The target was SsrA-binding protein, which partners tmRNA in rescuing stalled bacterial ribosomes. The site was a stretch of strands and loops offering both hydrophobic and charged side chains, and the binder was a nanobody of 121 residues. All structures and outcomes here were computed, so every statement about binding is a prediction from a modelled interface, not a measurement.

Target sequence: MSKKNSKNKAGSNTIALNRSARHEYFIEEKIEAGLSLQGWEVKSLRAGKANISEAYVIFRDGEAYLFGSSFLPLQAASSHVVCDPTRTRKLLLSRRELDKLESLIARQGYTVVPLALYWKQCWVKVEIGLVKGKKEHDKREDTKAREWDREKARIMKNKHRG

Starting nanobody: QVQLQESGGGLVQPGGSLRLSCAASGRTSGIVSVSWFRQAPGKEREFVAVAFRRSGKTFYADSVQGRFTVSRDDAKNTVYLQMNSLKPEDTAVYYCAILRLDGSYPGPTYWGQGTQVTVSS

Computed backbone of the complex, before any changes:
Amino acid sequence: MSKKNSKNKAGSNTIALNRSARHEYFIEEKIEAGLSLQGWEVKSLRAGKANISEAYVIFRDGEAYLFGSSFLPLQAASSHVVCDPTRTRKLLLSRRELDKLESLIARQGYTVVPLALYWKQCWVKVEIGLVKGKKEHDKREDTKAREWDREKARIMKNKHRG
Amino acid sequence: QVQLQESGGGLVQPGGSLRLSCAASGRTSGIVSVSWFRQAPGKEREFVAVAFRRSGKTFYADSVQGRFTVSRDDAKNTVYLQMNSLKPEDTAVYYCAILRLDGSYPGPTYWGQGTQVTVSS
């Protein structure tokens, strides 16, 4: 479903995708999580102003968090609400799911990343993936099209120096 | 642990330009994003712009889109905010902030001390 429509044809349920994830990782398992949101964040997601490609799922004190995602505020001029687009956000998972994921992450080489952000009825959901790195070590990737796209973006702004 | 120092603020006429700098020192590894916020008198601190380190992607508040640009000089550990076509409503103290990972553990947001920008005719 590349670009025939700007929305998800039937309902615009998708808010954001982590398109690079399957190029960077082997995805071993996918789990749906809820997401604890503030009111301004809901507005941002309705407008599609979200990026999850830079984000990770991290675990702390028995809970899971979406770290490094960006939801851009629509009411940037509002004086009564502090809107931090990169706020760390709590993921809503069952205790069983949390225990399973924490156990698996304790093993080297596993990471949890967001794969998709979407609407399910009136709730925002995040599909998270348990992934195994195929970073530089086992990269026989030569997806030159992807590299060319990234290189063009980097050259345009030169912000990718790091 | 991480120190951020903003500079480049000042007084400018409407329509003018300024370039703010945010120099980072100390433990600068693990930076995920660098953001600019601003706070006008009597208002809450509001988002202005963010740049992600890995992808280089940038995002801007609607109020500054098209007028402000974030850039980076990694050799100097410095991030810039170029502000063009300045308006009186851009008057504020501008802060840079970084989101950083310490190993696999999320660090707190680190804030600079702020630099005043005043746009006045």

Numbering runs sequentially along each chain and follows no antibody scheme.

## Step 1: position 33

The first mutation put tyrosine in place of Ser33, a CDR1 residue that grazed the target's Thr86. The predicted result was a steep decline in binding. No reliable pose emerged, perhaps because there was too little room for a ring, and the starting design stayed.

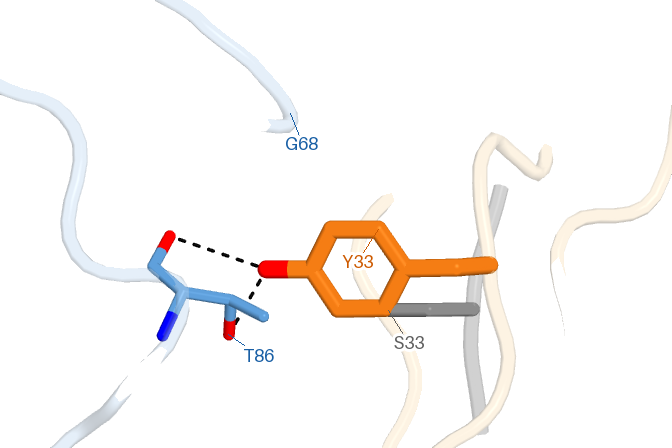
Tyrosine in place of Ser33 near target Gly68 and Thr86, with the old side chain gray, the new one orange and target residues blue. Each close-up shows one of several predicted models, with close polar atoms joined by dashes; only those that persist from model to model count as bonds in the text.

## Step 2: position 52

Tyrosine went in place of Phe52 in CDR2, which lay against the target's Glu54, Ser70 and Thr86. This was predicted to boost affinity greatly, and it became the best design so far.

In a shifted pose, the ring packed against Glu54, Gly68 and Ser70, while the residue hydrogen-bonded to the backbones of Gly68 and Ser70 and to the Ser70 side chain. Binder Leu101 also reached target Ile58. The added hydroxyl probably satisfied polar groups that phenylalanine could only cover.

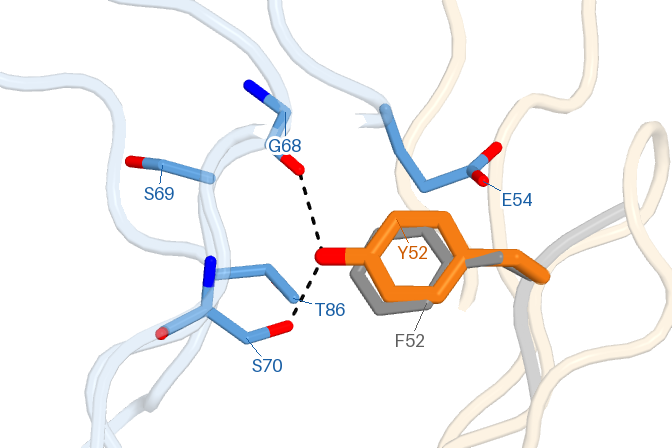
Tyrosine in place of Phe52, with the old binder laid onto the new pose, beside target Glu54, Gly68, Ser70 and Thr86.

## Step 3: positions 54, 99 and 105

This step combined glutamate in place of Arg54, valine in place of Leu99 and phenylalanine in place of Tyr105. In CDR2, Arg54 brushed the target's Glu24, Ser53 and Glu54; in CDR3, Leu99 rested on target Phe67 and Tyr105 on target Arg60.

Together they sharply weakened predicted affinity and were dropped. The model found no dependable pose. An acid facing target acids could have been repelled, but no single mutation could be blamed.

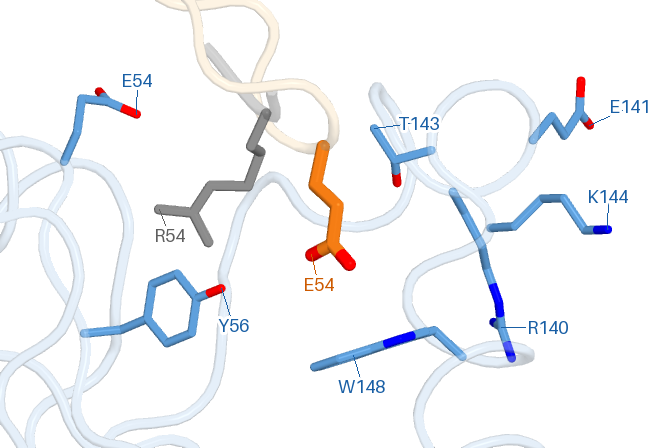
Glutamate in place of binder Arg54, with target Glu54, Tyr56, Lys144 and Trp148.

## Step 4: position 107

Serine was tried in place of Gly107, a CDR3 residue without lasting target contact. The predicted outcome was a gain of affinity, and the mutation was kept.

Ser107 only skimmed target Thr88. As the pose moved, binder Leu101 lost target Ile58, and binder Pro106 lost both Ile58 and Phe67. These contacts did not explain the gain, though replacing glycine may have steadied the loop.

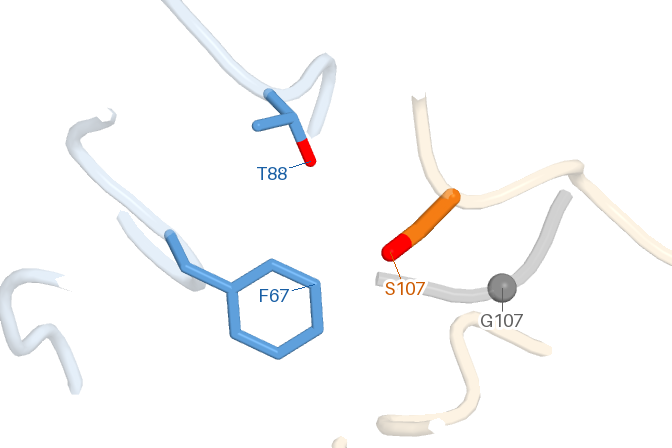
Serine in place of Gly107, with the old binder laid onto the new pose, near target Phe67 and Thr88.

## Step 5: positions 29, 57 and 109

Tyrosines went in place of Ser29 and Lys57, and isoleucine in place of Thr109. Ser29 in CDR1 lightly touched target Glu151 and Ile155. Lys57 in CDR2 hydrogen-bonded to target Ser53, as did Thr109 in CDR3 to target Asp84.

Afterwards, the binder was predicted to hold on far more loosely than the best design so far, and the set was discarded. With no trustworthy pose, added bulk and lost hydrogen bonds were both plausible causes.

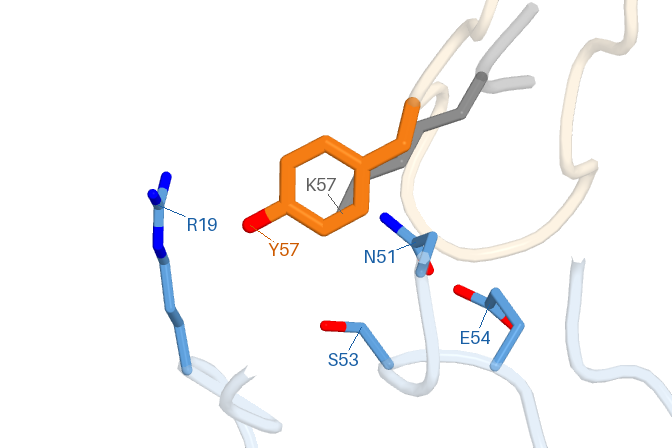
Tyrosine in place of Lys57, with target Arg19, Asn51, Ser53 and Glu54.

## Step 6: positions 28, 31 and 105

Next came alanine in place of Thr28, aspartate in place of Ile31 and lysine in place of Tyr105. The two CDR1 residues grazed target Glu151 and Trp148, respectively, while Tyr105 lay on target Arg60.

The prediction was a large decline in binding, so none was kept. No convincing pose formed. Lysine beside arginine might have been repelled, though either CDR1 mutation could also have contributed.

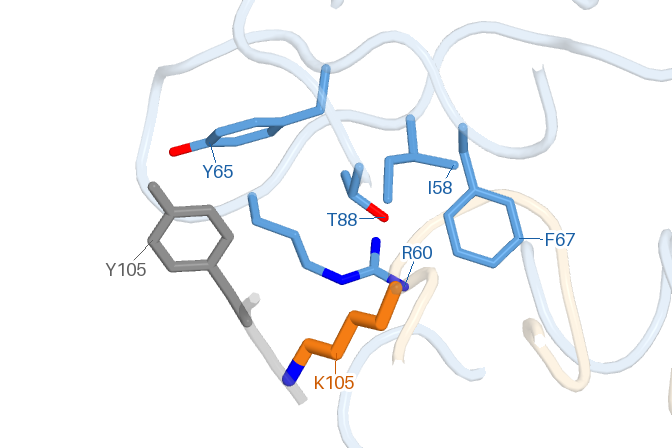
Lysine in place of Tyr105, with the variant laid onto the earlier pose, near target Ile58, Arg60, Tyr65 and Phe67.

## Step 7: position 53

Leucine went in place of Arg53, a CDR2 residue salt-bridged to target Glu151. It was expected to leave affinity about the same and was not adopted here.

Leu53 found no steady partner. Binder Tyr52 lost its bond to the target's Ser70 backbone, and binder Arg54 its bridge to target Glu24. A new bridge from binder Lys57 to target Glu54 may have compensated.

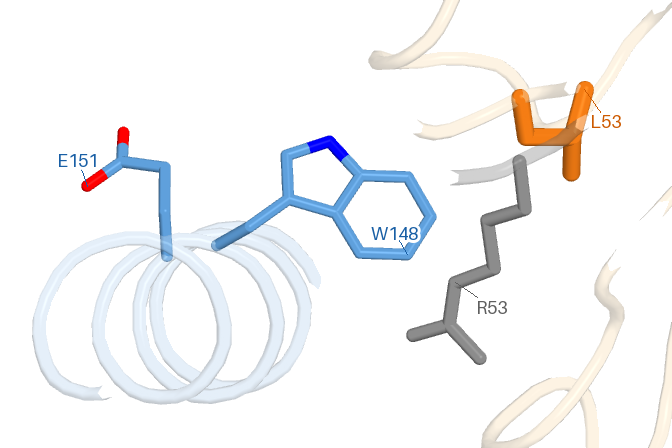
Leucine in place of Arg53, with target Trp148 and Glu151.

## Step 8: position 54

Glutamine was tried in place of Arg54, which in the best design so far bridged to target Glu24 and Asp149 and packed against Trp148. This weakened predicted affinity, and arginine stayed.

Gln54 kept the Trp148 contact but neither salt bridge. Positive charge therefore seemed useful among these acids, consistent with the glutamate-containing variant of step 3.

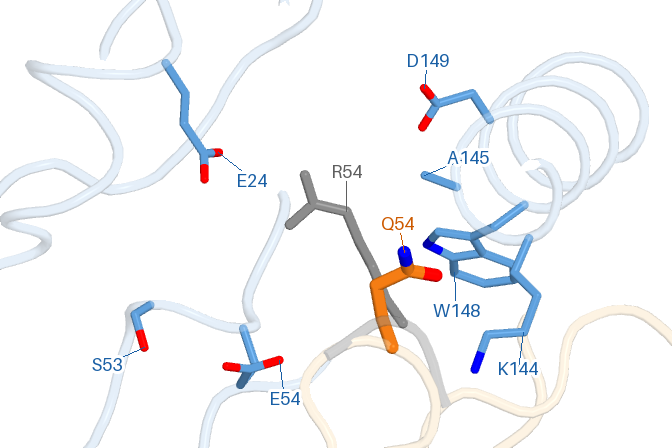
Glutamine in place of Arg54, with target Glu24, Trp148 and Asp149.

## Step 9: positions 33, 35 and 53

This step put alanine in place of Ser33, lysine in place of Ser35 and leucine in place of Arg53. In CDR1, Ser33 brushed target Thr86 and Ser35 had no steady contact; Arg53 paired with target Glu151. The predicted outcome was a gain of affinity, and all three were carried forward.

Lys35 formed a salt bridge with target Asp84 and both packed against and hydrogen-bonded to Thr86. Leu53 settled on target Trp148, while Ala33 had no lasting contact. The pose shifted, bringing binder Leu99 onto Thr86 and binder Leu101 and Pro106 onto target Ile58, although the Tyr52 and Arg54 interactions lost in step 7 were lost again.

Because Leu53 alone had been neutral, the CDR1 pair probably mattered. Lys35 offered the clearest chemical explanation, but it was never tested alone.

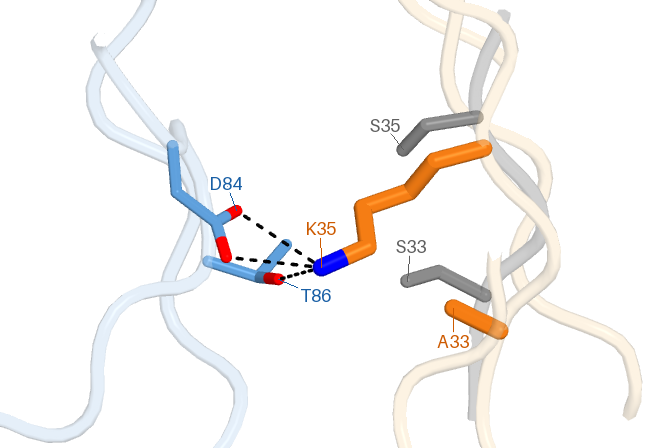
Lysine in place of Ser35 and alanine in place of Ser33, with target Asp84 and Thr86.

## Step 10: positions 30, 53 and 101

Aspartate went in place of Gly30, alanine in place of Leu53 and valine in place of Leu101. Gly30 in CDR1 had no steady partner, Leu53 covered target Trp148, and Leu101 in CDR3 lay against target Tyr56, Ile58 and Phe67. The binder was then predicted to hold on more loosely, and the set was dropped.

Neither Asp30 nor Ala53 engaged the target, and Val101 merely grazed Tyr56 and Phe67. Binder Pro106 also left Ile58 and Phe67 as the pose moved. Reduced hydrophobic contact was a likely cause, though the mutations were not separated.

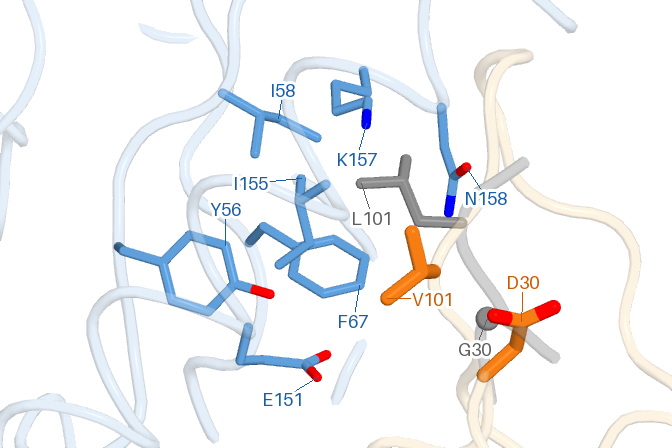
Valine in place of Leu101 and aspartate in place of Gly30, with target Tyr56, Ile58, Phe67, Glu151 and Ile155.

## Step 11: position 55

Lysine was introduced in place of Ser55, a CDR2 residue hydrogen-bonded to target Glu54. The prediction was no real shift in binding, so serine stayed.

In an altered pose, Lys55 bridged to target Glu24, packed on Glu54 and made hydrogen bonds with Ser20, Ser53 and Glu54, while binder Lys57 lost its bond to Ser53. The cost of desolvating and ordering a long charged side chain may have cancelled the extra contacts.

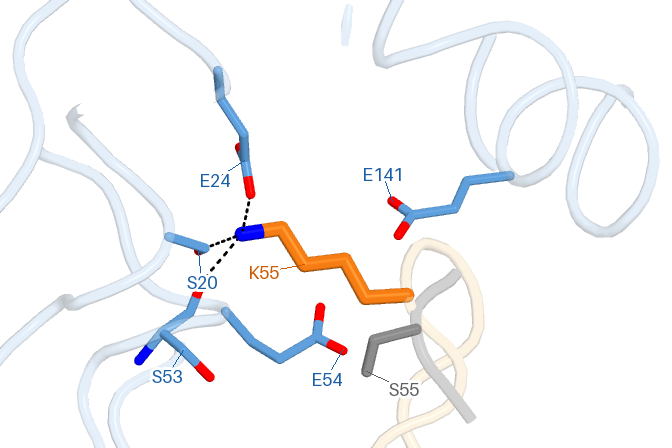
Lysine in place of Ser55, with target Ser20, Glu24, Ser53 and Glu54.

## Step 12: position 57

Glutamine went in place of Lys57, which hydrogen-bonded to target Ser53. It was not expected to alter affinity appreciably and was not kept. Gln57 made the same bond despite a shifted pose, suggesting that a polar side chain sufficed without the charge.

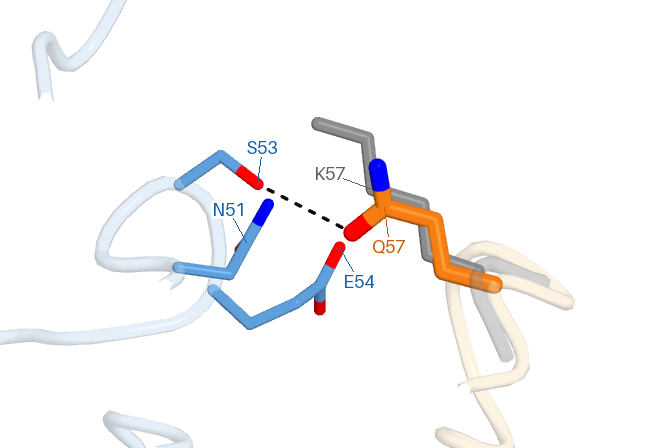
Glutamine in place of Lys57, with target Asn51, Ser53 and Glu54.

## Step 13: position 99

Glutamine was tried in place of Leu99, which packed against target Phe67 and Thr86. Predicted affinity weakened, and leucine remained.

Gln99 kept both contacts and added hydrogen bonds to Thr86. The pose shifted, with CDR3 gaining contacts to target Arg60 and Tyr65 while its Pro106 left Ile58 and Phe67. A polar amide probably suited the Phe67 ring less well than leucine had.

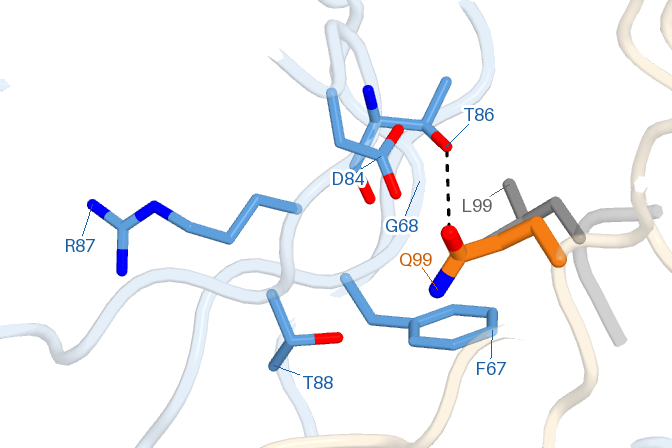
Glutamine in place of Leu99, with target Phe67, Asp84 and Thr86.

## Step 14: position 99

Serine was then put in place of Leu99, again starting from leucine's contacts with target Phe67 and Thr86. The predicted outcome was a loss of affinity, and it was set aside.

Ser99 hydrogen-bonded to Thr86 but no longer packed on either residue, and binder Pro106 again came away as the pose moved. New binder contacts with target Arg60, Trp148 and Ile155 did not make up the difference. Both polar replacements thus pointed to a hydrophobic preference here.

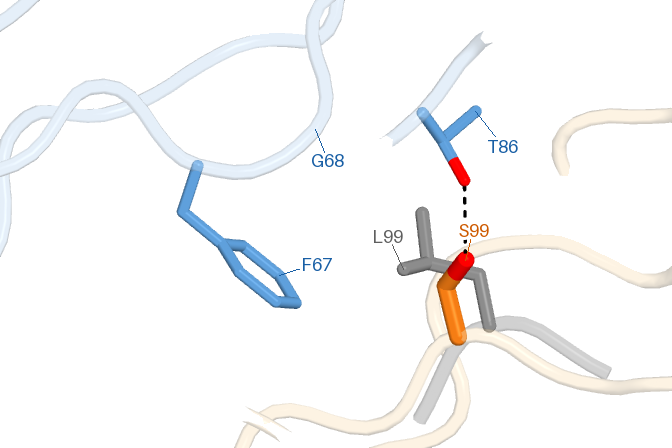
Serine in place of Leu99, with target Phe67, Gly68 and Thr86.

## Step 15: positions 53, 100 and 109

Valine went in place of each of Leu53, Arg100 and Thr109. Leu53 rested on target Trp148, while in CDR3 Arg100 grazed target Phe67 and Thr109 grazed target Asp84. The binder was predicted to hold on about as tightly as the best design so far, which was retained.

Val53 lost Trp148, and the other valines remained marginal. In the new pose, binder Leu101 left target Ile58, and binder Pro106 left Ile58 and Phe67. Fresh packing against target Ala145, Trp148 and Lys152 may have offset this, so Pro106's departure alone was unlikely to explain the earlier losses.

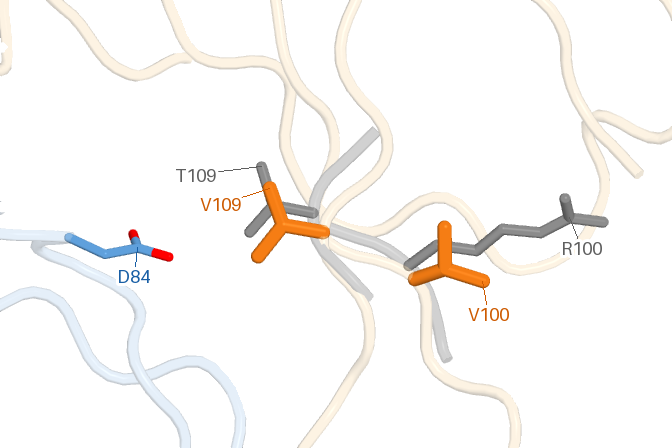
Valines in place of Arg100 and Thr109, with target Asp84.

## Step 16: position 52

Lysine was put in place of Tyr52, which packed on target Glu54 and Gly68 and hydrogen-bonded to Ser70 and the Gly68 backbone. The prediction was a steep decline in binding, and tyrosine stayed.

Lys52 preserved both hydrogen bonds but not the packing. The pose shifted, pulling binder Lys35 and Leu99 out of their packing on target Thr86, and binder Leu101 off target Ile58. Read with step 2, this suggested that the position needed both a ring and a polar tip.

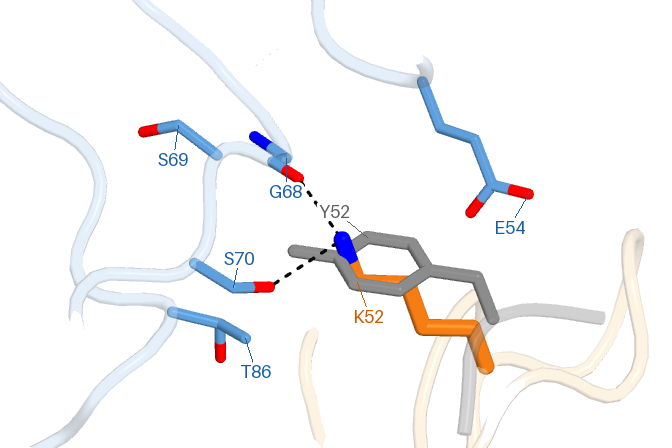
Lysine in place of Tyr52, with target Glu54, Gly68, Ser70 and Thr86.

## The resulting design

The best design overall came from step 9 and carried Ala33, Lys35, Tyr52, Leu53 and Ser107. Its modelled interface was confident, and its predicted binding was far better than at the start.

Final nanobody: QVQLQESGGGLVQPGGSLRLSCAASGRTSGIVAVKWFRQAPGKEREFVAVAYLRSGKTFYADSVQGRFTVSRDDAKNTVYLQMNSLKPEDTAVYYCAILRLDGSYPSPTYWGQGTQVTVSS

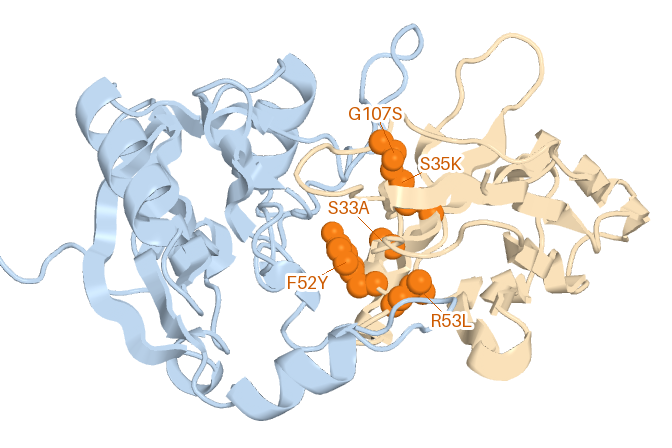
The whole final complex, with the target pale blue, the binder pale orange and side chains that differ from the start as orange spheres.

## What the predictions favored

The clearest preference was for tyrosine at binder position 52, packing and hydrogen-bonding beside target Gly68 and Ser70. Leucine was favored at 99, against target Phe67 and Thr86, and probably at 101, against target Tyr56, Ile58 and Phe67. Lysine at 35 complemented target Asp84, and serine was preferred to glycine at 107. Arginine outdid glutamine at 54, although its salt bridges were absent from the final pose, while positions 53, 55 and 57 tolerated some change.

Framework residues also carried the modelled interface but were never varied. Binder Phe37 and Phe47 covered the target's Leu72, Pro73, Val82 and Pro85, and binder Asp62 paired with target Lys49. Binder Arg72 sat near target Arg150, a possible repulsion left untested.

The predictions argued against tyrosine at 33, polar residues at 99 and giving up the ring at 52. Less certainly, since these came in combinations, they disfavored an acid at 54, a shorter side chain at 101 and replacing Tyr105 beside target Arg60. Added hydrogen bonds were favored where they accompanied well-matched packing, and did not by themselves improve predicted binding.